Student: The target is a secretion system C-terminal sorting domain-containing protein from candidate division Zixibacteria bacterium CG_4_9_14_3_um_filter_46_8, possibly just one domain of it. The site is a patch of strands with flanking loops.

The target sequence is: MKVANTSRPATEVIAERNGIIPSQFGLADAHPNPFNAQTNITFGMPTAGNVNLDIFNLMGQKVATLVNGNMEAGQHTVTWDAANFSSGIYFYKLTAGENTVTKRMALLK

The starting minibinder, 89 residues long, is: MNSSSSAMSFEDRFDMVYDYLRELYKRNPDLAEKIMEAALKQMSEENLKEFLEFLGEMFKEDISESDEAFFILFFNKFLARYERLRKRQ

Predicted complex (target, then binder):
């Protein structure tokens, strides 16, 4: 009989050598880029905390917020469904406390 | 503004767009031109003027021979779009 105390074994999380808990706050290139309708944005949280992930158009106006809230430590991936946005260049900005990282991506329908 | 979140400056937006398209142009010129055309359609007359003024300042600097073709293409595309919009006023 195997009775696990937790739904997620802590030993598997701690012992994971390919650990998805990054040593630094970071924002990966959107993939795909360019993209037709959807792209995935991945960011790393070395520790849990409040984070914003916002999308801006070429004029610098915010057009979407993909993440706003507390995120656990680890690697996170969110999808931007841009089906209702015009083709062009967009920026995505990750903000956590004093840390800010911005990258660009292209929507080509 | 600087107290809670910062807006992207024009220089930051310009650098990110220029660098992205320059690097893409090296790999896939046709795709870079398509994206450039799409980006131009996002831009107002004022935005185009800002880009063109900054490009003019870049022209005063030494531009590497490998980047010269891209710079000329980029500048001419932006100028042509700006002139079309200006004439519609």
């Amino acid at each position: 009989m195997k009775v696990a105390n937790t739904s997620r074994p802590a030993t598997e999380v701690i012992a994971e050598r390919n650990g998805i808990i990054p040593s630094q706050f970071g924002l990966a290139d959107a993939h795909p880029n360019p993209f037709n309708a959807q792209t995935n944005i991945t960011f790393g949280m070395p520790t849990a905390g409040n984070v914003n992930l916002d999308i801006f158009n070429l004029m610098g106006q915010k057009v979407a917020t993909l993440v706003n809230g507390n995120m656990e430590a680890g690697q996170h991936t969110v999808t931007w469904d841009a089906a209702n946005f015009s083709s062009g260049i967009y920026f995505y900005k990750l903000t956590a406390g004093e840390n800010t990282v911005t990258k660009r991506m292209a929507l080509l329908k | 503004m600087n107290s809670s979140s910062s807006a992207m400056s024009f220089e930051d937006r310009f650098d990110m767009v220029y660098d992205y398209l320059r690097e893409l142009y090296k790999r896939n010129p046709d795709l870079a031109e398509k994206i450039m055309e799409a980006a131009l359609k996002q831009m107002s007359e004022e935005n185009l003027k800002e880009f063109l003024e900054f490009l003019g300042e870049m022209f005063k600097e030494d531009i590497s021979e490998s980047d010269e073709a891209f710079f000329i293409l980029f500048f001419n595309k932006f100028l042509a779009r700006y002139e079309r919009l200006r004439k519609r006023q």

How do they meet?

Tutor: Every structure and outcome here is computed, with nothing measured experimentally. The binder's first helix lays M16, V17 and Y20 across target strand residues including I89, F91 and R104, while R13 reaches the target loop at L58. Its second helix covers target P34, S87, I89 and L108.

Student: What would you expect L31Y/I35H to do to binding strength?

Tutor: Probably weaken it greatly. In the second helix, L31 and I35 both rest against target P34, and I35 also meets I89 and A106. The variant has no reliable placement. Bulkier, more polar rings may suit this hydrophobic patch poorly, though their effects cannot be separated.

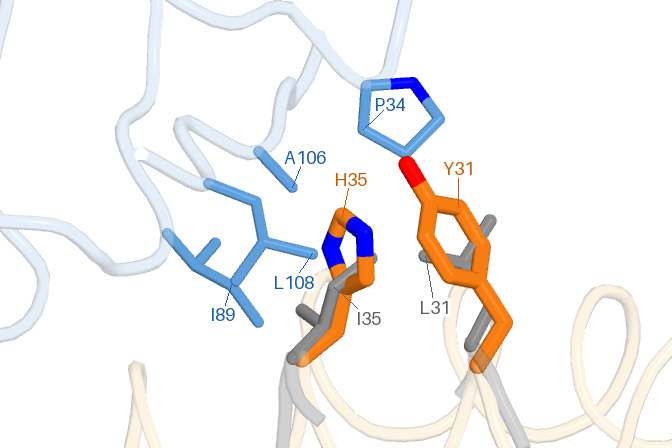
L31Y/I35H is overlaid on the earlier pose near target P34, I89, A106 and L108, with old side chains gray, new ones orange and target residues blue. These views use one predicted model apiece and draw its polar contacts as dashes; the text counts only contacts that most of the models share.

Student: Would M16Y tighten or loosen the grip?

Tutor: Loosen it sharply, the predictions say. M16 lies against target F91, T102, K103 and R104, and with tyrosine no convincing complex emerges. A rigid ring presumably cannot fit where flexible methionine does.

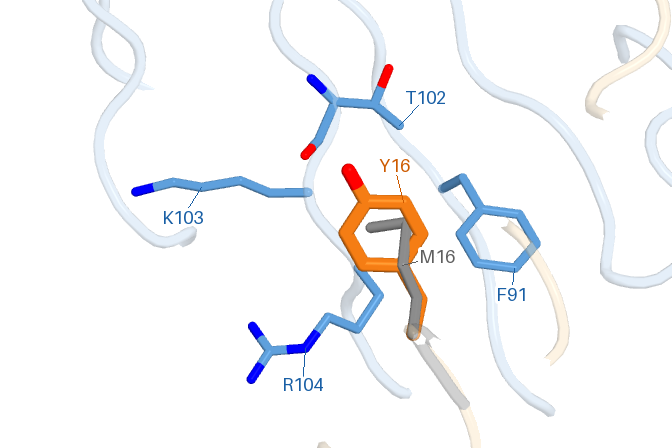
M16Y is overlaid on the earlier pose beside target F91, T102, K103 and R104.

Student: How is M16E/I35L expected to compare with the baseline?

Tutor: Likely much impaired, with no dependable binding arrangement. Glutamate puts charge beside target F91, and leucine reshapes the contact with target P34, I89 and A106. Either could be responsible.

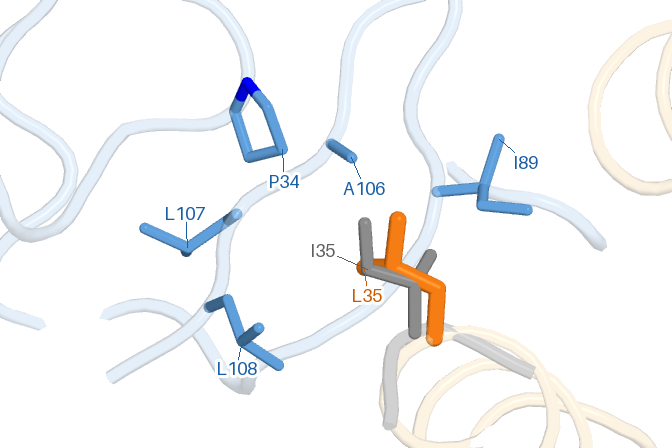
I35L is shown with target P34, I89, A106 and L108.

Student: Does Y20F/A38V favour binding or disfavour it?

Tutor: Disfavours it, as modelled. Without its hydroxyl, binder residue 20 still touches target R104 and A106 but loses its hydrogen bond to N33. V38 keeps target S87 and adds L108, while binder L21 leaves target I89. The missing hydrogen bond is a plausible cause, but is not isolated.

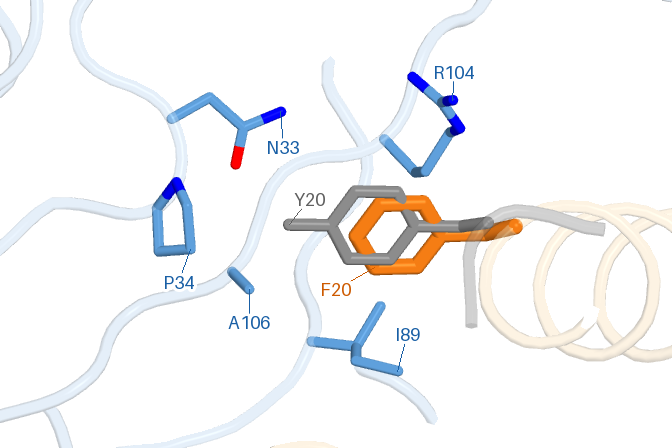
Y20F is shown with target N33, I89, R104 and A106.

Student: Is L31A predicted to be the better binder?

Tutor: No, predicted far worse. Alanine loses target P34 and only grazes L108, and binder Q42 stops resting on target L58 and G88. Leucine's reach may help seat the whole second helix.

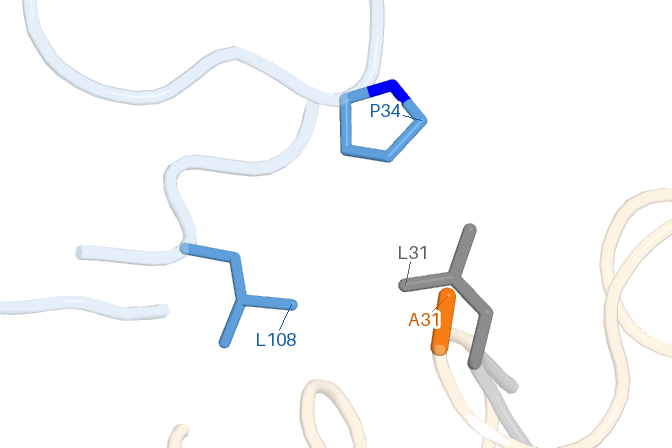
L31A is shown with target P34 and L108.

Student: Is M16Q predicted to strengthen or weaken binding?

Tutor: Predicted to weaken it. Glutamine keeps methionine's neighbours and even adds hydrogen bonds to target R104 and the T102 backbone. These may not repay the cost of taking an amide out of water.

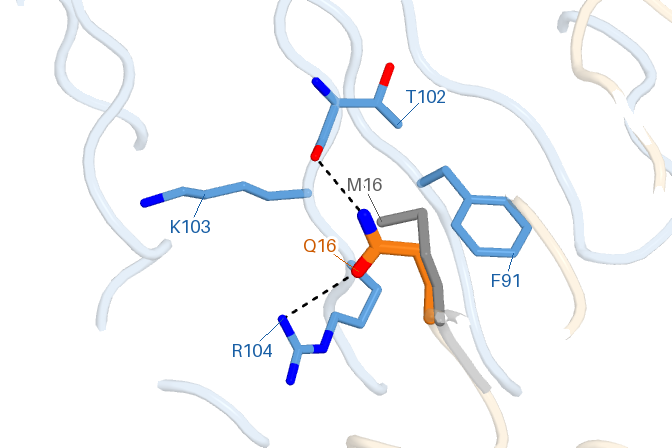
M16Q is shown with target F91, T102, K103 and R104.

Student: What would you expect from S6E/R13W?

Tutor: Probably weaker binding. In the binder's opening loop, residue 6 loses its backbone hydrogen bond to target K93 and merely brushes G60. W13 retains target F91 and the bond to the L58 backbone, but leans on L58 instead of M59. Gains elsewhere, including a backbone bond between binder M16 and target R104, apparently cannot compensate.

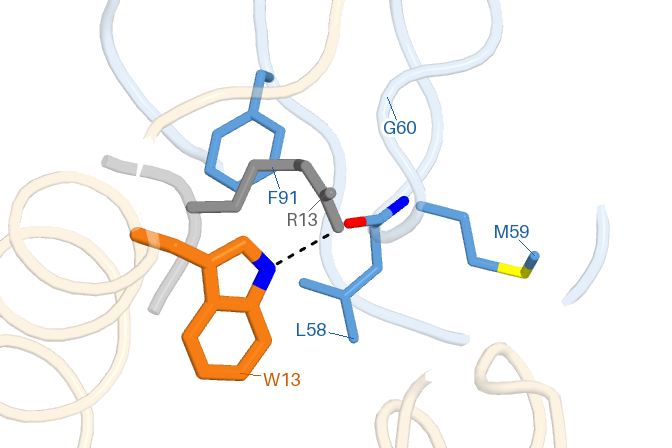
R13W is shown with target L58, M59, G60 and F91.

Student: Would K34I tighten or loosen the grip?

Tutor: Loosen it, by prediction. Both side chains touch target L108 from the second helix, although binder Y20 loses its packing against target N33. The contacts offer little explanation; perhaps this position prefers a long, charged side chain.

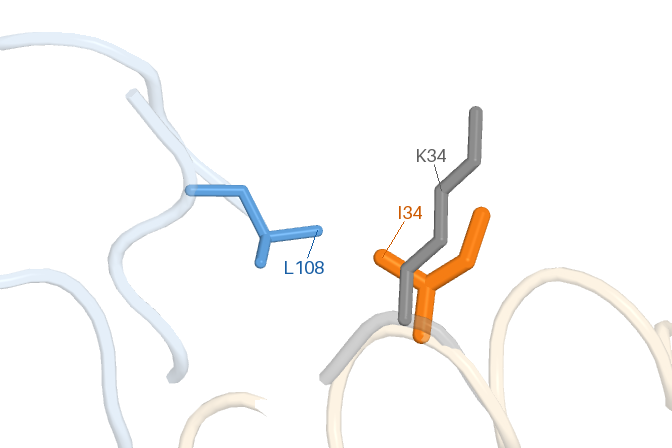
K34I is shown with target L108.

Student: What is the expected outcome of A39S against the baseline?

Tutor: Likely improved, so it becomes the baseline. In the second helix, alanine's nonpolar contact with target I89 gives way to a hydrogen bond to that residue's backbone. Binder Y20 also gains contact with I89, while binder Q42 loses its own bond there and its contacts with target L58 and G88. Serine seems to take over satisfying the strand's backbone.

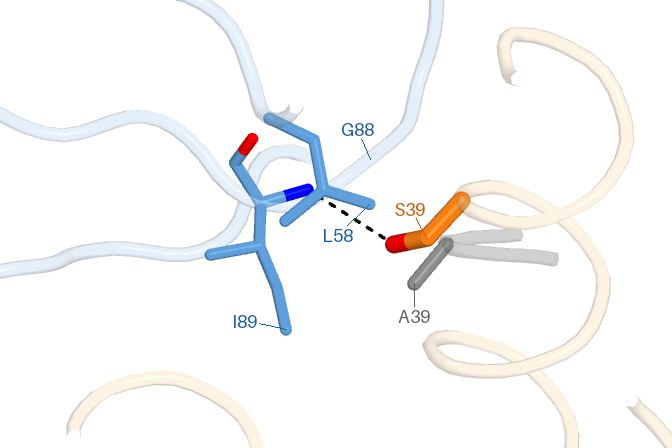
A39S is shown with target L58, G88 and I89.

Student: Does R13N favour binding or disfavour it?

Tutor: It is predicted to disfavour it strongly. R13 bonds to the target's L58 backbone and lies along M59, G60 and F91. With asparagine the binder cannot be placed reliably, perhaps because the side chain is too short to span that surface.

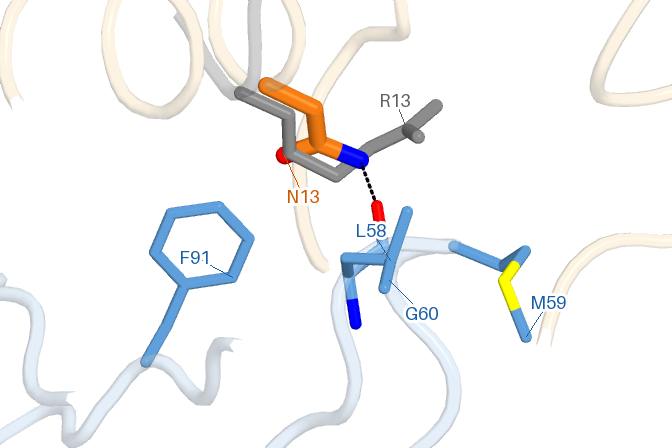
R13N is shown with target L58, M59, G60 and F91.

Student: Is V17A/K34R predicted to be the better binder?

Tutor: Yes, predicted better, and both changes join A39S in the baseline. V17 touches target L58, I89 and F91, whereas A17 keeps only I89. R34 still meets target L108, and binder F51 replaces binder M43 against target L58. The smaller residue may let the helices settle differently, but neither change can claim the gain alone.

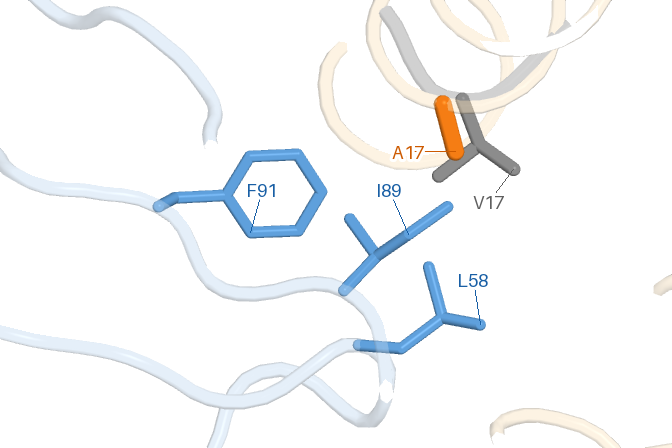
V17A is shown with target L58, I89 and F91.

Student: Is R13I/A17L/Y20W predicted to strengthen or weaken binding?

Tutor: Predicted to weaken it. L17 regains target L58 and F91, but I13 cannot make arginine's bonds to the target's L58 and M59 backbone, and W20 loses target N33 and A106. Contacts shift elsewhere too. Added hydrophobic surface seems a poor exchange for those hydrogen bonds.

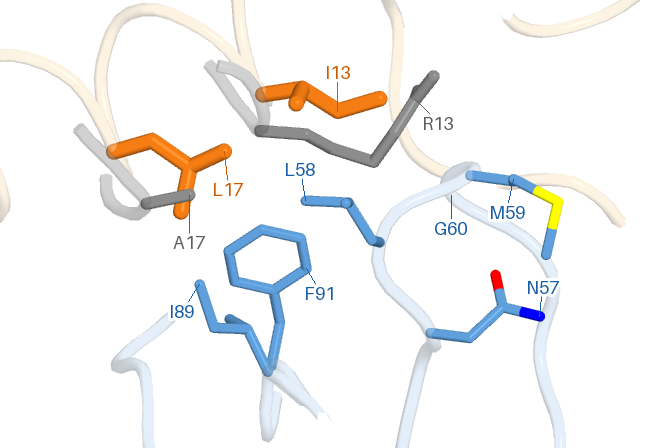
R13I/A17L is shown with target L58, M59, I89 and F91.

Student: What would you expect M8I/I72E/R84E to do to binding?

Tutor: Probably strengthen it, and all three enter the baseline. In the opening loop, I8 touches target F56, F91 and T102 just as methionine does, while binder A7 gains a backbone hydrogen bond to target K93. Binder positions 72 and 84, in the fourth helix, make no lasting target contact before or after. Isoleucine might steady the loop, or the added negative charge might matter.

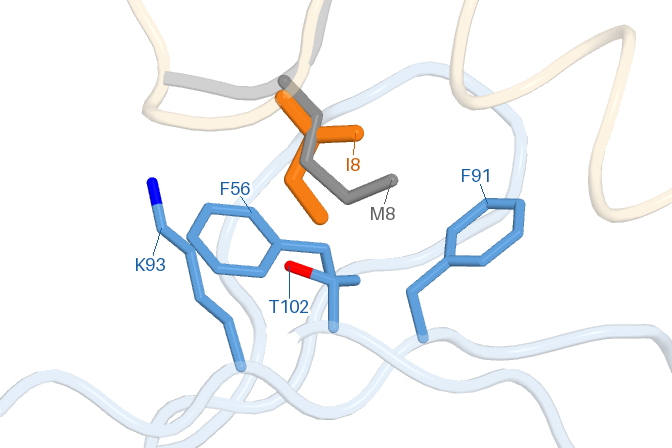
M8I is shown with target F56, F91, K93 and T102.

Student: Would S6G/R86K tighten or loosen the grip?

Tutor: Neither, the predictions suggest, so the baseline stays. S6 now only skims target F56, and G6 makes a backbone bond to target K93 without evident benefit. Binder residue 86, in the fourth helix, has no persistent target contact either way.

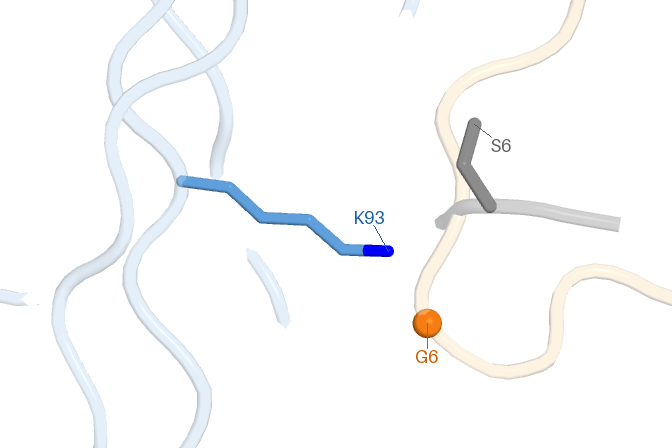
S6G is shown near target K93, with the old binder overlaid on the new pose.

Student: How is R13P expected to compare with the baseline?

Tutor: Likely severely impaired. Proline still touches target M59, G60 and F91 but loses the L58 backbone bond. Binder A7 lets go of target K93, and binder I8 of target F56 and F91. Gains such as a salt bridge from binder D19 to target R104 do not rescue it. Proline cannot donate a hydrogen bond and may also distort the first helix and preceding loop.

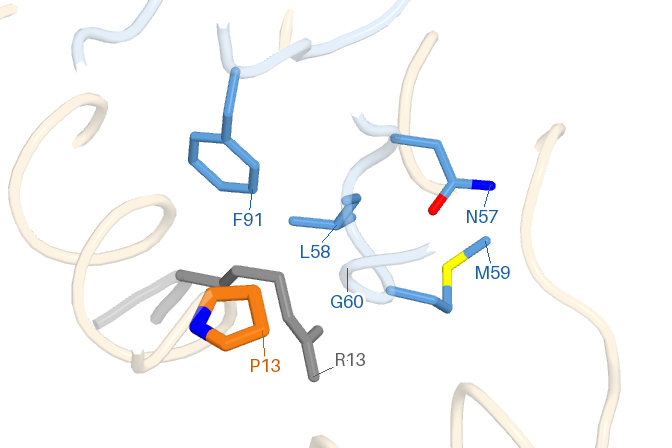
R13P is shown with target L58, M59, G60 and F91.

Student: Does R13M/M16D/Y20E favour binding or disfavour it?

Tutor: Disfavours it heavily, as computed, leaving no trustworthy pose. It removes the side chains that bond to target L58 and N33 and brings carboxylates to a partly hydrophobic surface. Any attraction to target R104 appears insufficient.

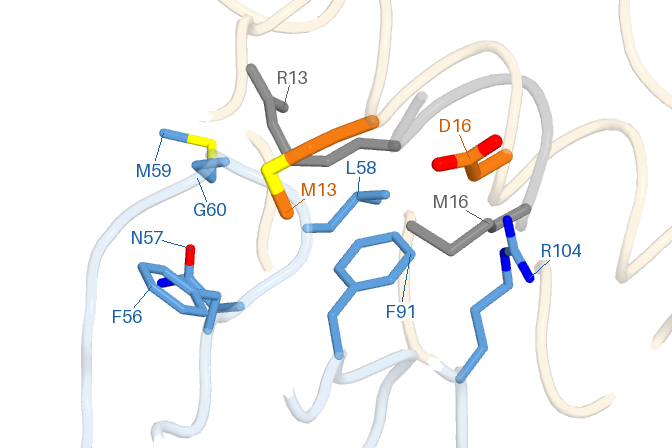
R13M/M16D is shown with target L58, M59, F91 and R104.

Student: Is S5E/N47H predicted to be the better binder?

Tutor: No, predicted comparable, and it is not kept. Binder loop residue 5 has no stable target partner in either form. In the third helix, H47 rests on target M59 as asparagine does.

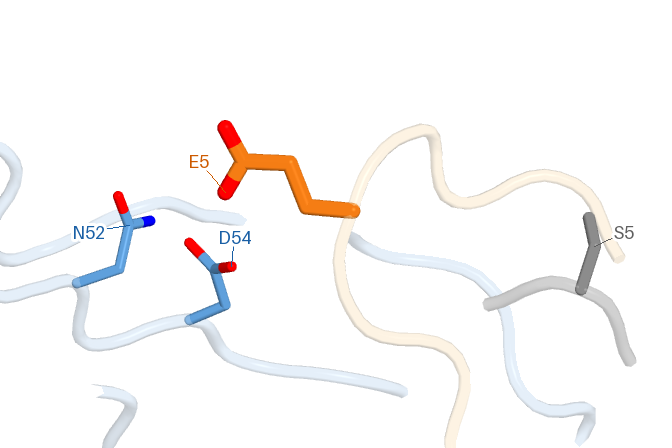
S5E is shown near target N52 and D54, with the old binder overlaid on the new pose.

Student: Is S5E alone predicted to strengthen or weaken binding?

Tutor: Neither; predicted binding stays about the same, and the baseline holds. Glutamate, like serine, finds no lasting contact. This suggests that N47H is roughly neutral too.

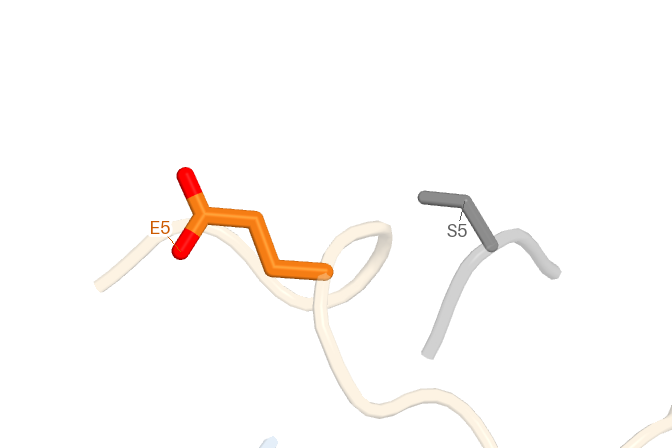
S5E is shown with the old binder overlaid on the new pose and no target residue near enough to draw.

Student: What would you expect S6G alone to do to binding?

Tutor: Probably nothing, so it is not kept. Glycine again trades a faint touch on target F56 for a backbone bond to K93. That may add little because binder A7 already engages K93 in the baseline.

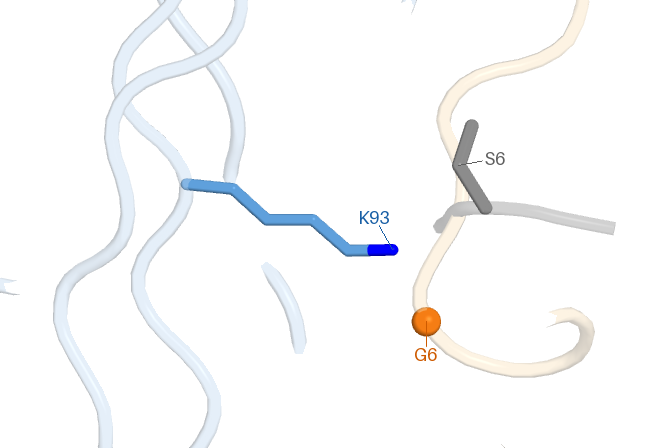
S6G is shown beside target K93, with the old binder overlaid on the new pose.

Student: Which design is best overall?

Tutor: The one carrying M8I/V17A/K34R/A39S/I72E/R84E. It is predicted to bind far better than the start, with a confidently modelled interface.

Its sequence is: MNSSSSAISFEDRFDMAYDYLRELYKRNPDLAERIMEASLKQMSEENLKEFLEFLGEMFKEDISESDEAFFELFFNKFLARYEELRKRQ

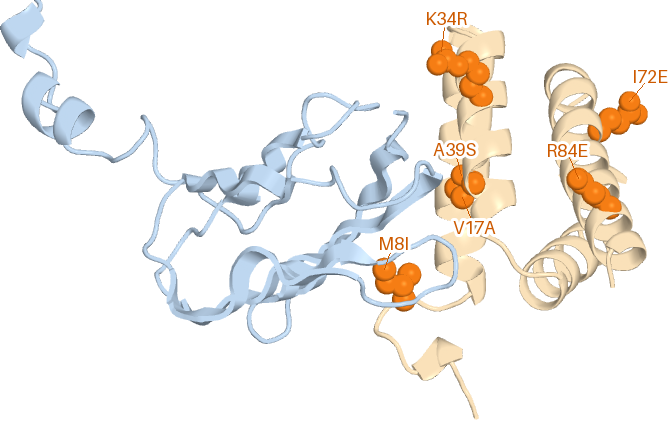
The final complex shows the target in pale blue, the binder in pale orange and side chains differing from the start as orange spheres.

Student: So what does this target want from a binder?

Tutor: The predictions favour close-fitting hydrophobic cover over target I89, F91 and P34, supported by well-placed hydrogen bonds. On the first helix, that means arginine at 13 to reach the target's L58 backbone, flexible nonpolar methionine at 16 against F91, and probably tyrosine at 20 for N33. On the second, they favour aliphatic bulk at 31 and 35 around target P34, and a small hydroxyl side chain at 39 for the I89 backbone. Binder I8, A17 and R34 also belong to the favoured interface, though each is supported only in combination.

They disfavour short side chains or proline at binder position 13, aromatic or polar replacements at 16, trimming 31 to alanine, and isoleucine at 34. Extra contacts alone are a poor guide: Q16 and G6 both add hydrogen bonds without improving predicted binding.